Scientist: The target is CopZ, a copper chaperone from Planococcaceae. Where does our antibody Fv sit on it?

Colleague: Across acidic strands carrying Glu33, Asp35 and Glu46, and an adjacent helix with His22 and Lys26. All structures and binding changes here are computed, and no measurement confirms them.

Scientist: Numbering is sequential along each chain. Antibody residues carry VH or VL, and the rest are the target's.

Target: MIQPIKLHVEGMTCGHCVKAVHDRVKAFDAVDEVDVHLETGEVDIEFDPEAVEIREIIAAIEDEGYKVKTF

Starting design: VH: QVQLVQSGAEVKKPGASVKVSCKASGYTFTGNFLHWVRQAPGQGLEWIGKIDTSDGETHFNQKFEDRATLTVDRSTSTVYMELSSLRSEDTAVYYCAKRKYFAPAYWGQGTTVTVSS VL: DIQMTQSPSSLSASVGDRVTITCRTSGNINLQVAWYQQKPGKAPKLLIYNAKNLADAVPSRFSGSGSGTDYTLTISSLQPEDFATYYCQHKYRRSWTFGGGTKVEIK

Folding the sequences together gives this model.
């Protein structure tokens, strides 16, 4: 069942950063859709939590050099 | 603020094509989708399709899949919707919309397309 | 393919009434429902997203509820400015569908 989640990602400063995060998250087969909002640092994701854990997606974003805020 | 400005009204004959533009401003254009929705006179809303402004990926309502084309010009922050083989039932107001929370939330002013012989 | 049936198609109500509009889907869409208000000559306005969440600047008299295949928009105390047509909209995976609309007339 597809589940929406909102992440806050620090360190995105330009359109290249947006594309890097967007493409990396979209590459997960279990991710249906992703919207990246540079102005707020928000990343909206729809994914299948039975096929991937959100921690894997977070790790992929952090591997790109960005920090996912936990609260 | 998010702003979507669409091209002006069009009058077309059956069998022609129409291309409507939607210029976005007030936010980072890439990283999200723009939607197209139409509304025939006195009728409800009908989703046409959407385009990912980052890579140009498109998804369509099956009804329009063989006649609609969506394209993006990132250098001008503009998306285009082209509908071919027009018929009188394609007469409608056509909207572009930016989504928020995965729902179309910020709407253009609409473009009236009239198809008549 | 998921069908969406919105009811009623129209209703009349008085200022202060509680108004309920429903959408029913042919399959479970897991809260992927939005609600819109549209006044004549205007673009739709997003009221509710993800079935239950109020959009920005939407009055608290509007609420959304439901799960599975049954979803409801409620206006707790109808105001004169609330006469409009209301649409539910579902998304399933990468496709969107609007309901047929409910015209709310104040009488």
């Amino acid at each position: 069942m597809i589940q929406p989640i909102k992440l806050h990602v620090e360190g995105m400063t330009c359109g290249h950063c947006v594309k890097a995060v967007h493409d990396r998250v979209k590459a997960f087969d279990a991710v249906d859709e992703v919207d990246v909002h540079l102005e707020t640092g928000e990343v909206d994701i729809e994914f299948d939590p039975e096929a991937v854990e959100i921690r894997e997606i977070i790790a992929a974003i952090e591997d790109e050099g960005y920090k996912v805020k936990t609260f | 603020q998010v702003q979507l400005v669409q091209s002006g009204a069009e009058v077309k004959k059956p069998g022609a094509s129409v291309k409507v533009s939607c210029k976005a401003s007030g936010y980072t254009f890439t990283g999200n989708f723009l939607h197209w929705v139409r509304q025939a006179p006195g009728q409800g809303l009908e989703w046409i399709g959407k385009i990912d402004t980052s890579d140009g990926e498109t998804h369509f309502n099956q009804k329009f899949e063989d006649r609609a084309t969506l394209t993006v010009d990132r250098s001008t922050s503009t998306v285009y919707m082209e509908l071919s083989s027009l018929r009188s039932e394609d007469t409608a107001v056509y909207y572009c919309a930016k989504r928020k929370y995965f729902a179309p939330a910020y709407w253009g002013q609409g473009t009236t397309v009239t198809v008549s012989s | 393919d998921i069908q969406m049936t919105q009811s009623p198609s129209s209703l009349s109500a008085s200022v202060g009434d509680r108004v309920t509009i429903t959408c029913r889907t042919s399959g479970n869409i897991n809260l992927q429902v939005a609600w819109y208000q549209q006044k004549p000559g205007k673009a739709p306005k997003l009221l509710i997203y993800n079935a239950k969440n109020l959009a920005d600047a939407v009055p608290s008299r509007f609420s959304g509820s439901g799960s599975g295949t049954d979803y409801t928009l409620t206006i707790s105390s109808l105001q004169p400015e609330d006469f409009a047509t209301y649409y539910c909209q579902h998304k399933y995976r990468r496709s969107w569908t609007f309901g047929g609309g409910t015209k709310v007339e104040i009488k």

The first step is VH S54G with VL K52N. VH Ser54 rests against His22, and VL Lys52 has no steady contact. What is the expected affinity change?

Colleague: None to speak of, so the starting design stays. VH Gly54 only brushes Lys19 and VL Asn52 makes no lasting contact, suggesting neither position contributes much.

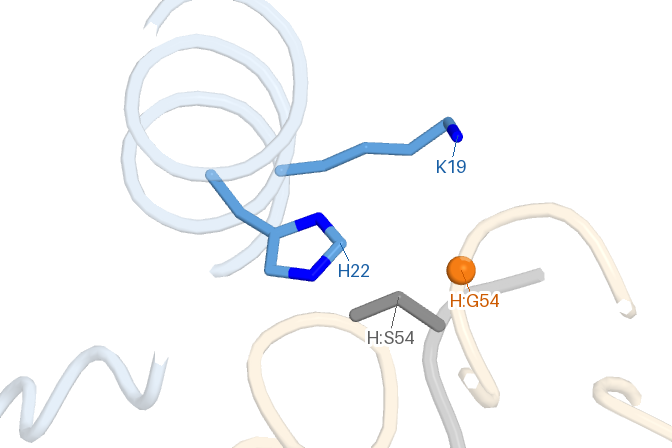
VH S54G near Lys19 and His22, with the old side chain gray, the new orange and target residues blue. In every panel, a dashed line is a polar contact in that particular model; a bond that most other predictions lack is treated as absent in the text.

Scientist: Evaluate VH Y27E with VL N50K: better, worse or equivalent? The old residues graze Glu39 and Pro4, respectively.

Colleague: A far worse binder, by prediction, with no reliable pose. A glutamate near Glu39 may be repelled, but either change could be responsible.

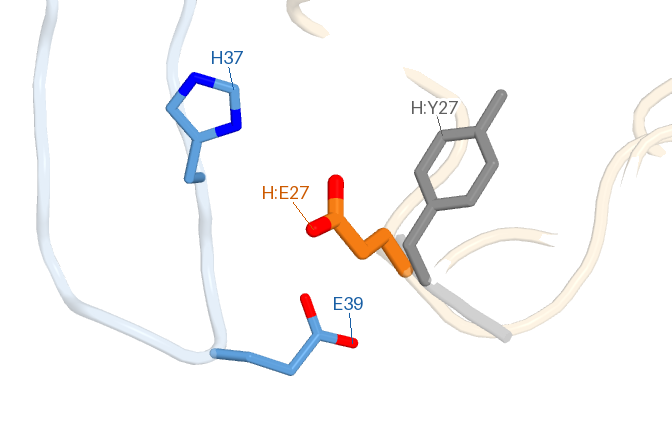
VH Y27E near His37 and Glu39.

Scientist: VH Lys50 forms a salt bridge with Glu33, which VL Trp96 brushes. Does VH K50Q with VL W96H damage binding?

Colleague: It does; predicted binding suffers, and the placement becomes uncertain. Removing the positive partner of Glu33 is a plausible cause.

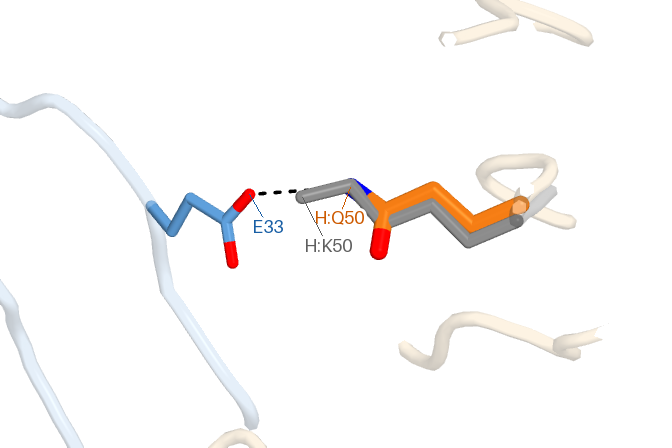
VH K50Q near Glu33.

Scientist: What should we expect from VH S54G with VL R93K? VH Ser54 leans on His22, and VL Arg93 just reaches Asp32.

Colleague: An increase in predicted affinity, making this the best design so far. VH Gly54 grazes Lys19 and His22, VL Lys93 has no steady partner, and VH Lys50 now packs against Glu33. These contacts don't readily explain the gain.

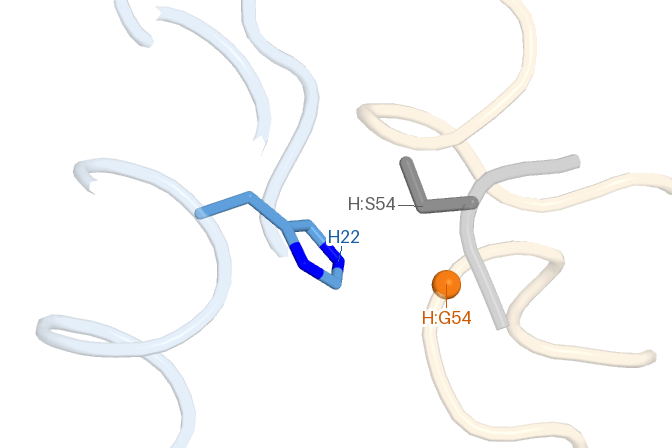
VH S54G beside His22.

Scientist: How does VH F33N/R99Q compare? VH Phe33 lies against Glu33 and bonds to Asp35 through its backbone. VH Arg99 bridges Glu33, Asp35 and Glu46.

Colleague: It is predicted to bind worse. VH Asn33 hydrogen-bonds to Asp35 and the Val34 backbone, and VH Gln99 to Glu33 and Asp35. Those bonds may not repay the combined loss of packing and charge pairing.

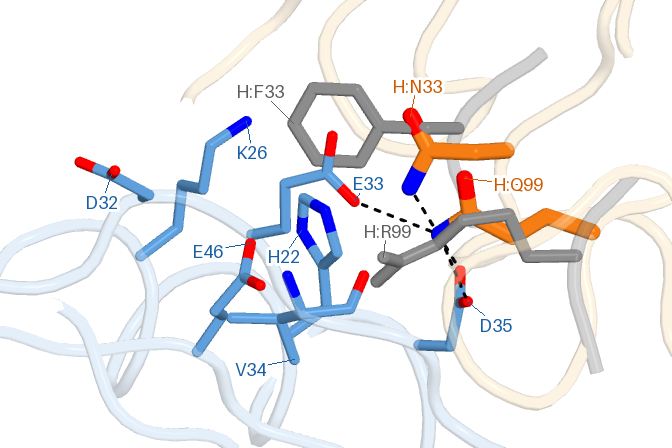
VH F33N/R99Q near Glu33, Val34, Asp35 and Glu46.

Scientist: Does VL Q32L/K93R hurt? VL Gln32 packs against Ile2 and bonds to its backbone, while VL Lys93 has no regular contact.

Colleague: Yes, modelled binding weakens. VL Leu32 barely reaches Glu46, and VL Arg93 barely reaches Asp32. VH Phe33 also loses its hold on Glu33 and Asp35, so a shifted fit may matter more than either side chain.

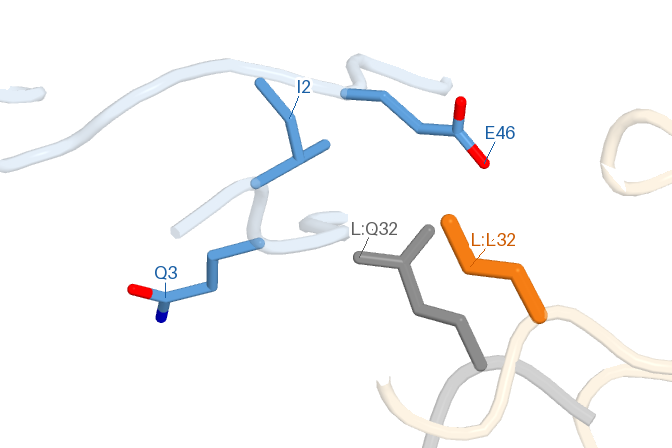
VL Q32L near Ile2, Gln3 and Glu46.

Scientist: And the expected change for VL Q32L/W96M? VL Gln32 holds Ile2 as before, and VL Trp96 skims Glu33.

Colleague: Essentially none, so it isn't kept. VL Leu32 packs against Ile2 and Pro4, perhaps offsetting the lost hydrogen bond. VL Met96 has no steady contact.

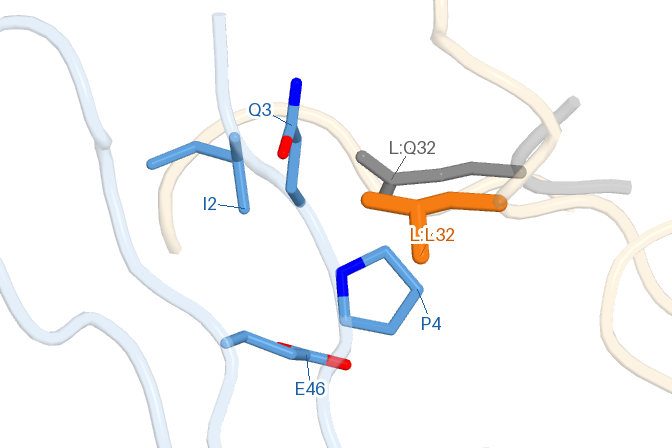
VL Q32L near Ile2, Pro4 and Glu46.

Scientist: Evaluate VH N32D/R99I. VH Asn32 rests on Asp35, and VH Arg99 has its three acidic partners.

Colleague: A much worse binder in the prediction, without a dependable pose. Adding an acid and removing a polar, positive side chain probably both suit these acidic strands poorly.

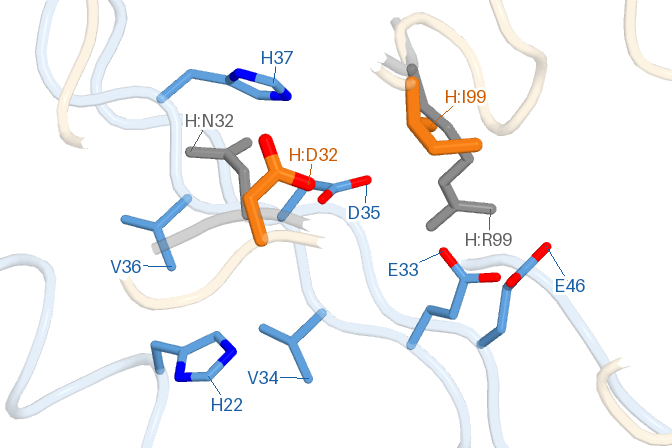
VH N32D/R99I laid onto the earlier design's pose, near Glu33, Asp35 and Glu46.

Scientist: Does VH K100M/Y101N with VL I29V damage binding? None of the old residues steadily contacts the target.

Colleague: It doesn't; predicted binding improves, and all three carry forward. VH Met100 packs against His37, while VH Asn101 hydrogen-bonds to Lys6 and, through its backbone, Asp44. VL Val29 stays out of contact. Engaging two idle loop positions likely helps, though no change is isolated.

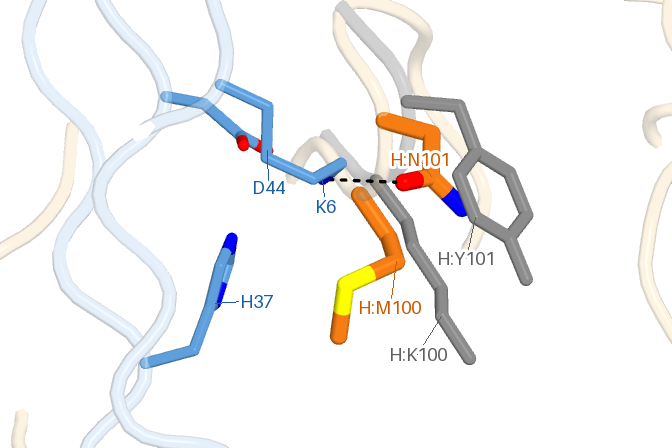
VH K100M/Y101N near Lys6, His37 and Asp44.

Scientist: What is expected of VH H35Y/M100E? VH His35 hydrogen-bonds to Glu33, and VH Met100 lies on His37.

Colleague: A large decrease in computed affinity. VH Tyr35 keeps the bond, but VH Glu100 gives up the packing and approaches Glu42, where like charges probably repel.

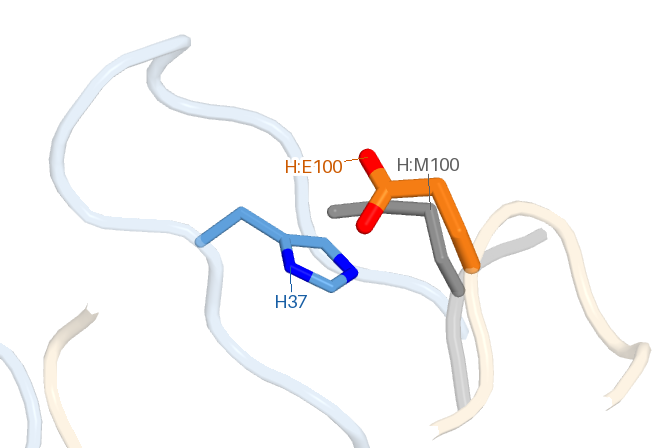
VH M100E beside His37.

Scientist: Is VH F33L with VL Q32L better, worse or equivalent? VH Phe33 now touches His22, Lys26 and Glu33, with a backbone bond to Asp35. VL Gln32 bonds to the Ile2 backbone.

Colleague: A better predicted binder, and the best design so far. VH Leu33 keeps the Glu33 and Asp35 contacts, VL Leu32 covers Ile2 and Pro4, and VH Thr28 regains contact with Leu38 and Glu39. The smaller VH side chain may ease the fit while the VL leucine meets a nonpolar patch.

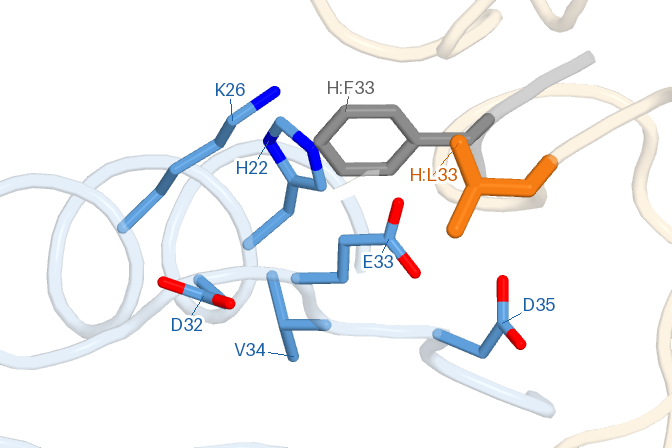
VH F33L near His22, Lys26, Glu33 and Asp35.

Scientist: Assess VH G31R/E57T with VL L32V for damage. VH Gly31 pairs backbones with Val36, VH Glu57 bridges Lys26, and VL Leu32 covers Ile2 and Pro4.

Colleague: Predicted binding suffers badly. VH Arg31 presses against Val18, Lys19 and His22, close to the lysine's like charge. VH Thr57 offers Lys26 only a hydrogen bond, and VL Val32 scarcely reaches Pro4 and Glu46. Any of these could contribute.

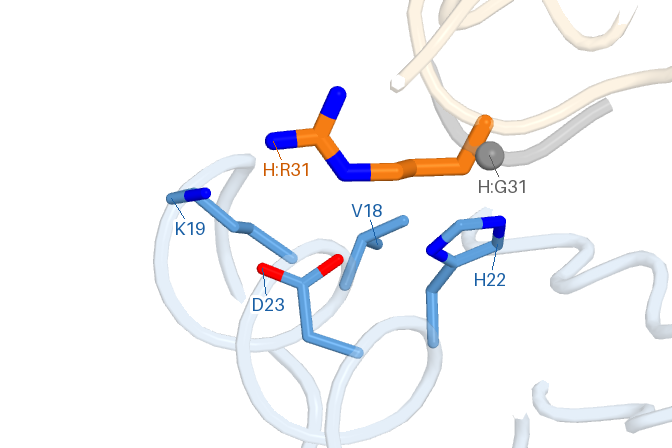
VH G31R near Val18, Lys19, His22 and Asp23.

Scientist: How should affinity respond to VH N32Y/M100L? VH Asn32 bonds to His37 and the Val36 backbone, and VH Met100 packs against His37.

Colleague: With a steep predicted drop. VH Tyr32 contacts Asp35 and His37 but loses the Val36 bond, and VH Leu100 hardly touches His37. Bulk and branching may fit this spot poorly.

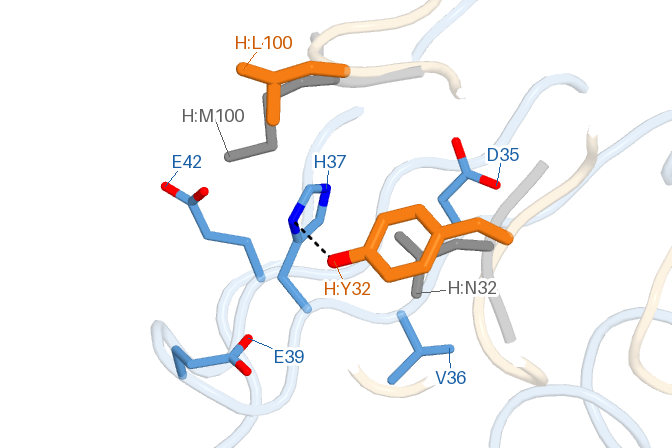
VH N32Y/M100L near Asp35, Val36 and His37.

Scientist: Evaluate VH R99Q with VL K93R. VH Arg99 still bridges Glu33, Asp35 and Glu46, and VL Lys93 has no steady partner.

Colleague: A better binder, as modelled, and both are kept. VH Gln99 hydrogen-bonds to Glu33, VL Arg93 packs against Ile2 and bridges Asp32, and VH Lys98 gains a bond to His37. Each change appeared earlier in a losing pair, so their value seems to depend on the surrounding residues.

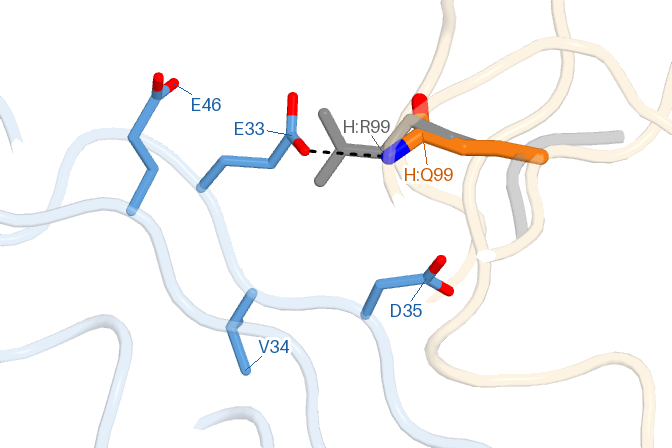
VH R99Q near Glu33, Asp35 and Glu46.

Scientist: Does VH K98D with VL L32E do harm? VH Lys98 bonds to His37, and VL Leu32 sits on Pro4.

Colleague: It does; predicted binding falls sharply, and no convincing pose emerges. Two more acids facing an acidic surface are the likely trouble.

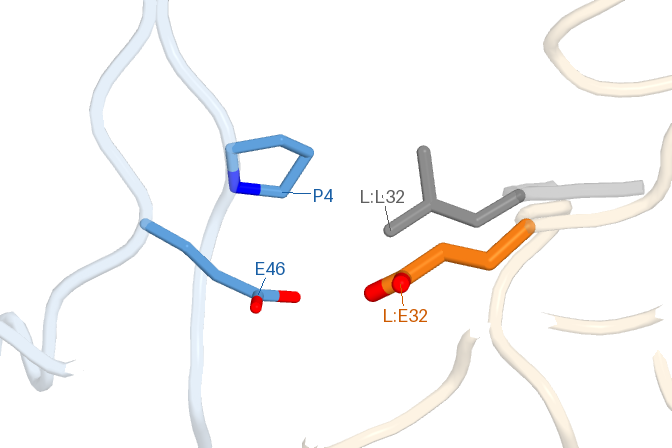
VL L32E laid onto the earlier design's pose, near Pro4 and Glu46.

Scientist: What is the expected change for VH N32G/K98G? The old residues bond to the Val36 backbone and His37, respectively.

Colleague: A decrease. VH Gly32 only skims Asp35 and Val36, and VH Gly98 has no lasting contact. Losing both hydrogen bonds, and perhaps loosening the loops, could explain it.

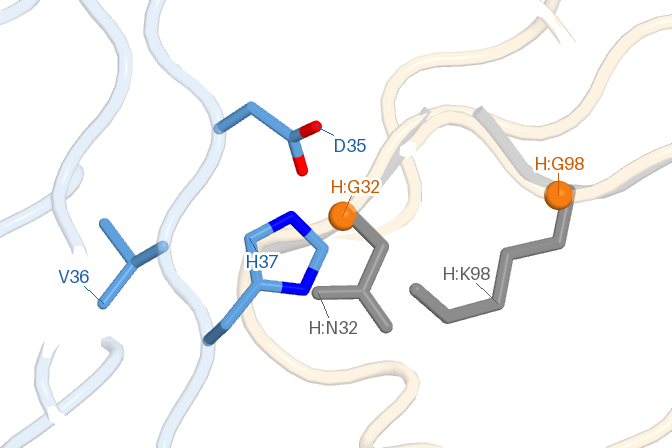
VH N32G/K98G near Asp35, Val36 and His37.

Scientist: How does VH Y27H/G31L/L33E compare? VH Tyr27 grazes Glu39, VH Gly31 pairs with the Val36 backbone, and VH Leu33 packs against Glu33 and Asp35.

Colleague: It is predicted to bind far worse. VH His27 and VH Leu31 make no steady contact, so the backbone pairing is gone. The new VH glutamate sits near the target's Glu33 and Asp35, which probably repel it.

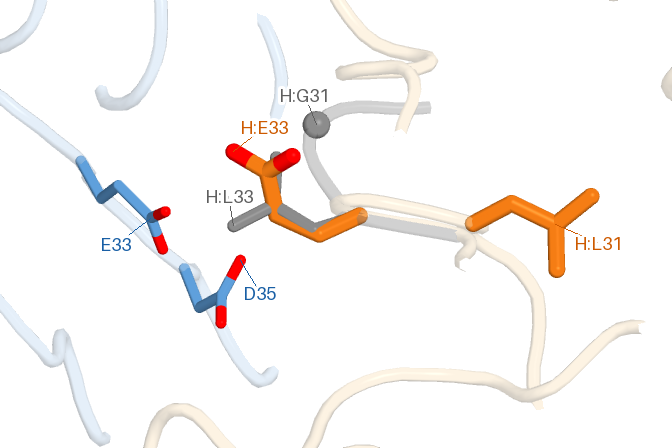
VH G31L/L33E near Glu33 and Asp35, with the old binder laid onto the new pose.

Scientist: Assess whether VH L33F with VL R94Y damages binding. VH Leu33 lies on Glu33 and Asp35, and VL Arg94 bridges Asp32.

Colleague: It does, heavily, in the prediction. VH Phe33 keeps both contacts, while VL Tyr94 packs against Asp32 and bonds to its backbone. The lost salt bridge is a likely cause, though the bulkier VH ring may add to it.

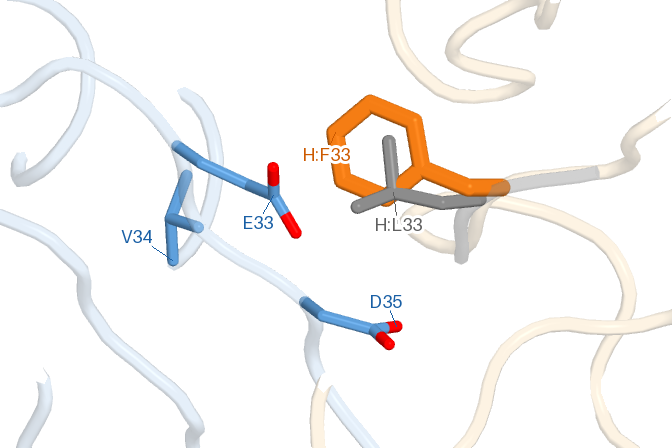
VH L33F near Glu33, Val34 and Asp35.

Scientist: Which design comes out best overall?

Colleague: The one carrying VH F33L/S54G/R99Q/K100M/Y101N and VL I29V/Q32L. It is predicted to bind far better than the start, with a confidently modelled interface.

Final design: VH: QVQLVQSGAEVKKPGASVKVSCKASGYTFTGNLLHWVRQAPGQGLEWIGKIDTGDGETHFNQKFEDRATLTVDRSTSTVYMELSSLRSEDTAVYYCAKQMNFAPAYWGQGTTVTVSS VL: DIQMTQSPSSLSASVGDRVTITCRTSGNVNLLVAWYQQKPGKAPKLLIYNAKNLADAVPSRFSGSGSGTDYTLTISSLQPEDFATYYCQHKYRRSWTFGGGTKVEIK

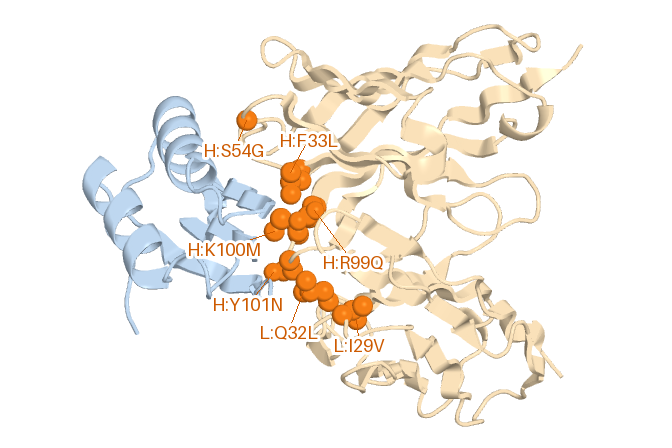
The final complex, with the target pale blue, the binder pale orange and side chains differing from the start as orange spheres.

Scientist: So what does this target want from a binder?

Colleague: The predictions favor charge matched to each patch. VH Lys50 and VL Lys91, Arg93 and Arg94 meet the acids Asp32, Glu33 and Glu46, while VH Asp52, Asp55 and Glu57 surround Lys26. Neutral glutamine can serve at VH 99.

They also favor nonpolar packing: VH Leu33 over Glu33 and Asp35, VH Met100 on His37, VH Phe102 on Pro4, Asp44 and Ile45, and VL Leu32 on Pro4. Compact residues supply hydrogen bonds, with VH Gly31 and Asn32 holding Val36, VH Thr28 holding Glu39, and VH Asn101 reaching Lys6.

Since the changes came in groups, individual roles remain inferences. Still, the predictions argue against new acids facing the acidic strands, bulk at VH 31 or 32, and removing the positive charge at VH 50 or VL 94.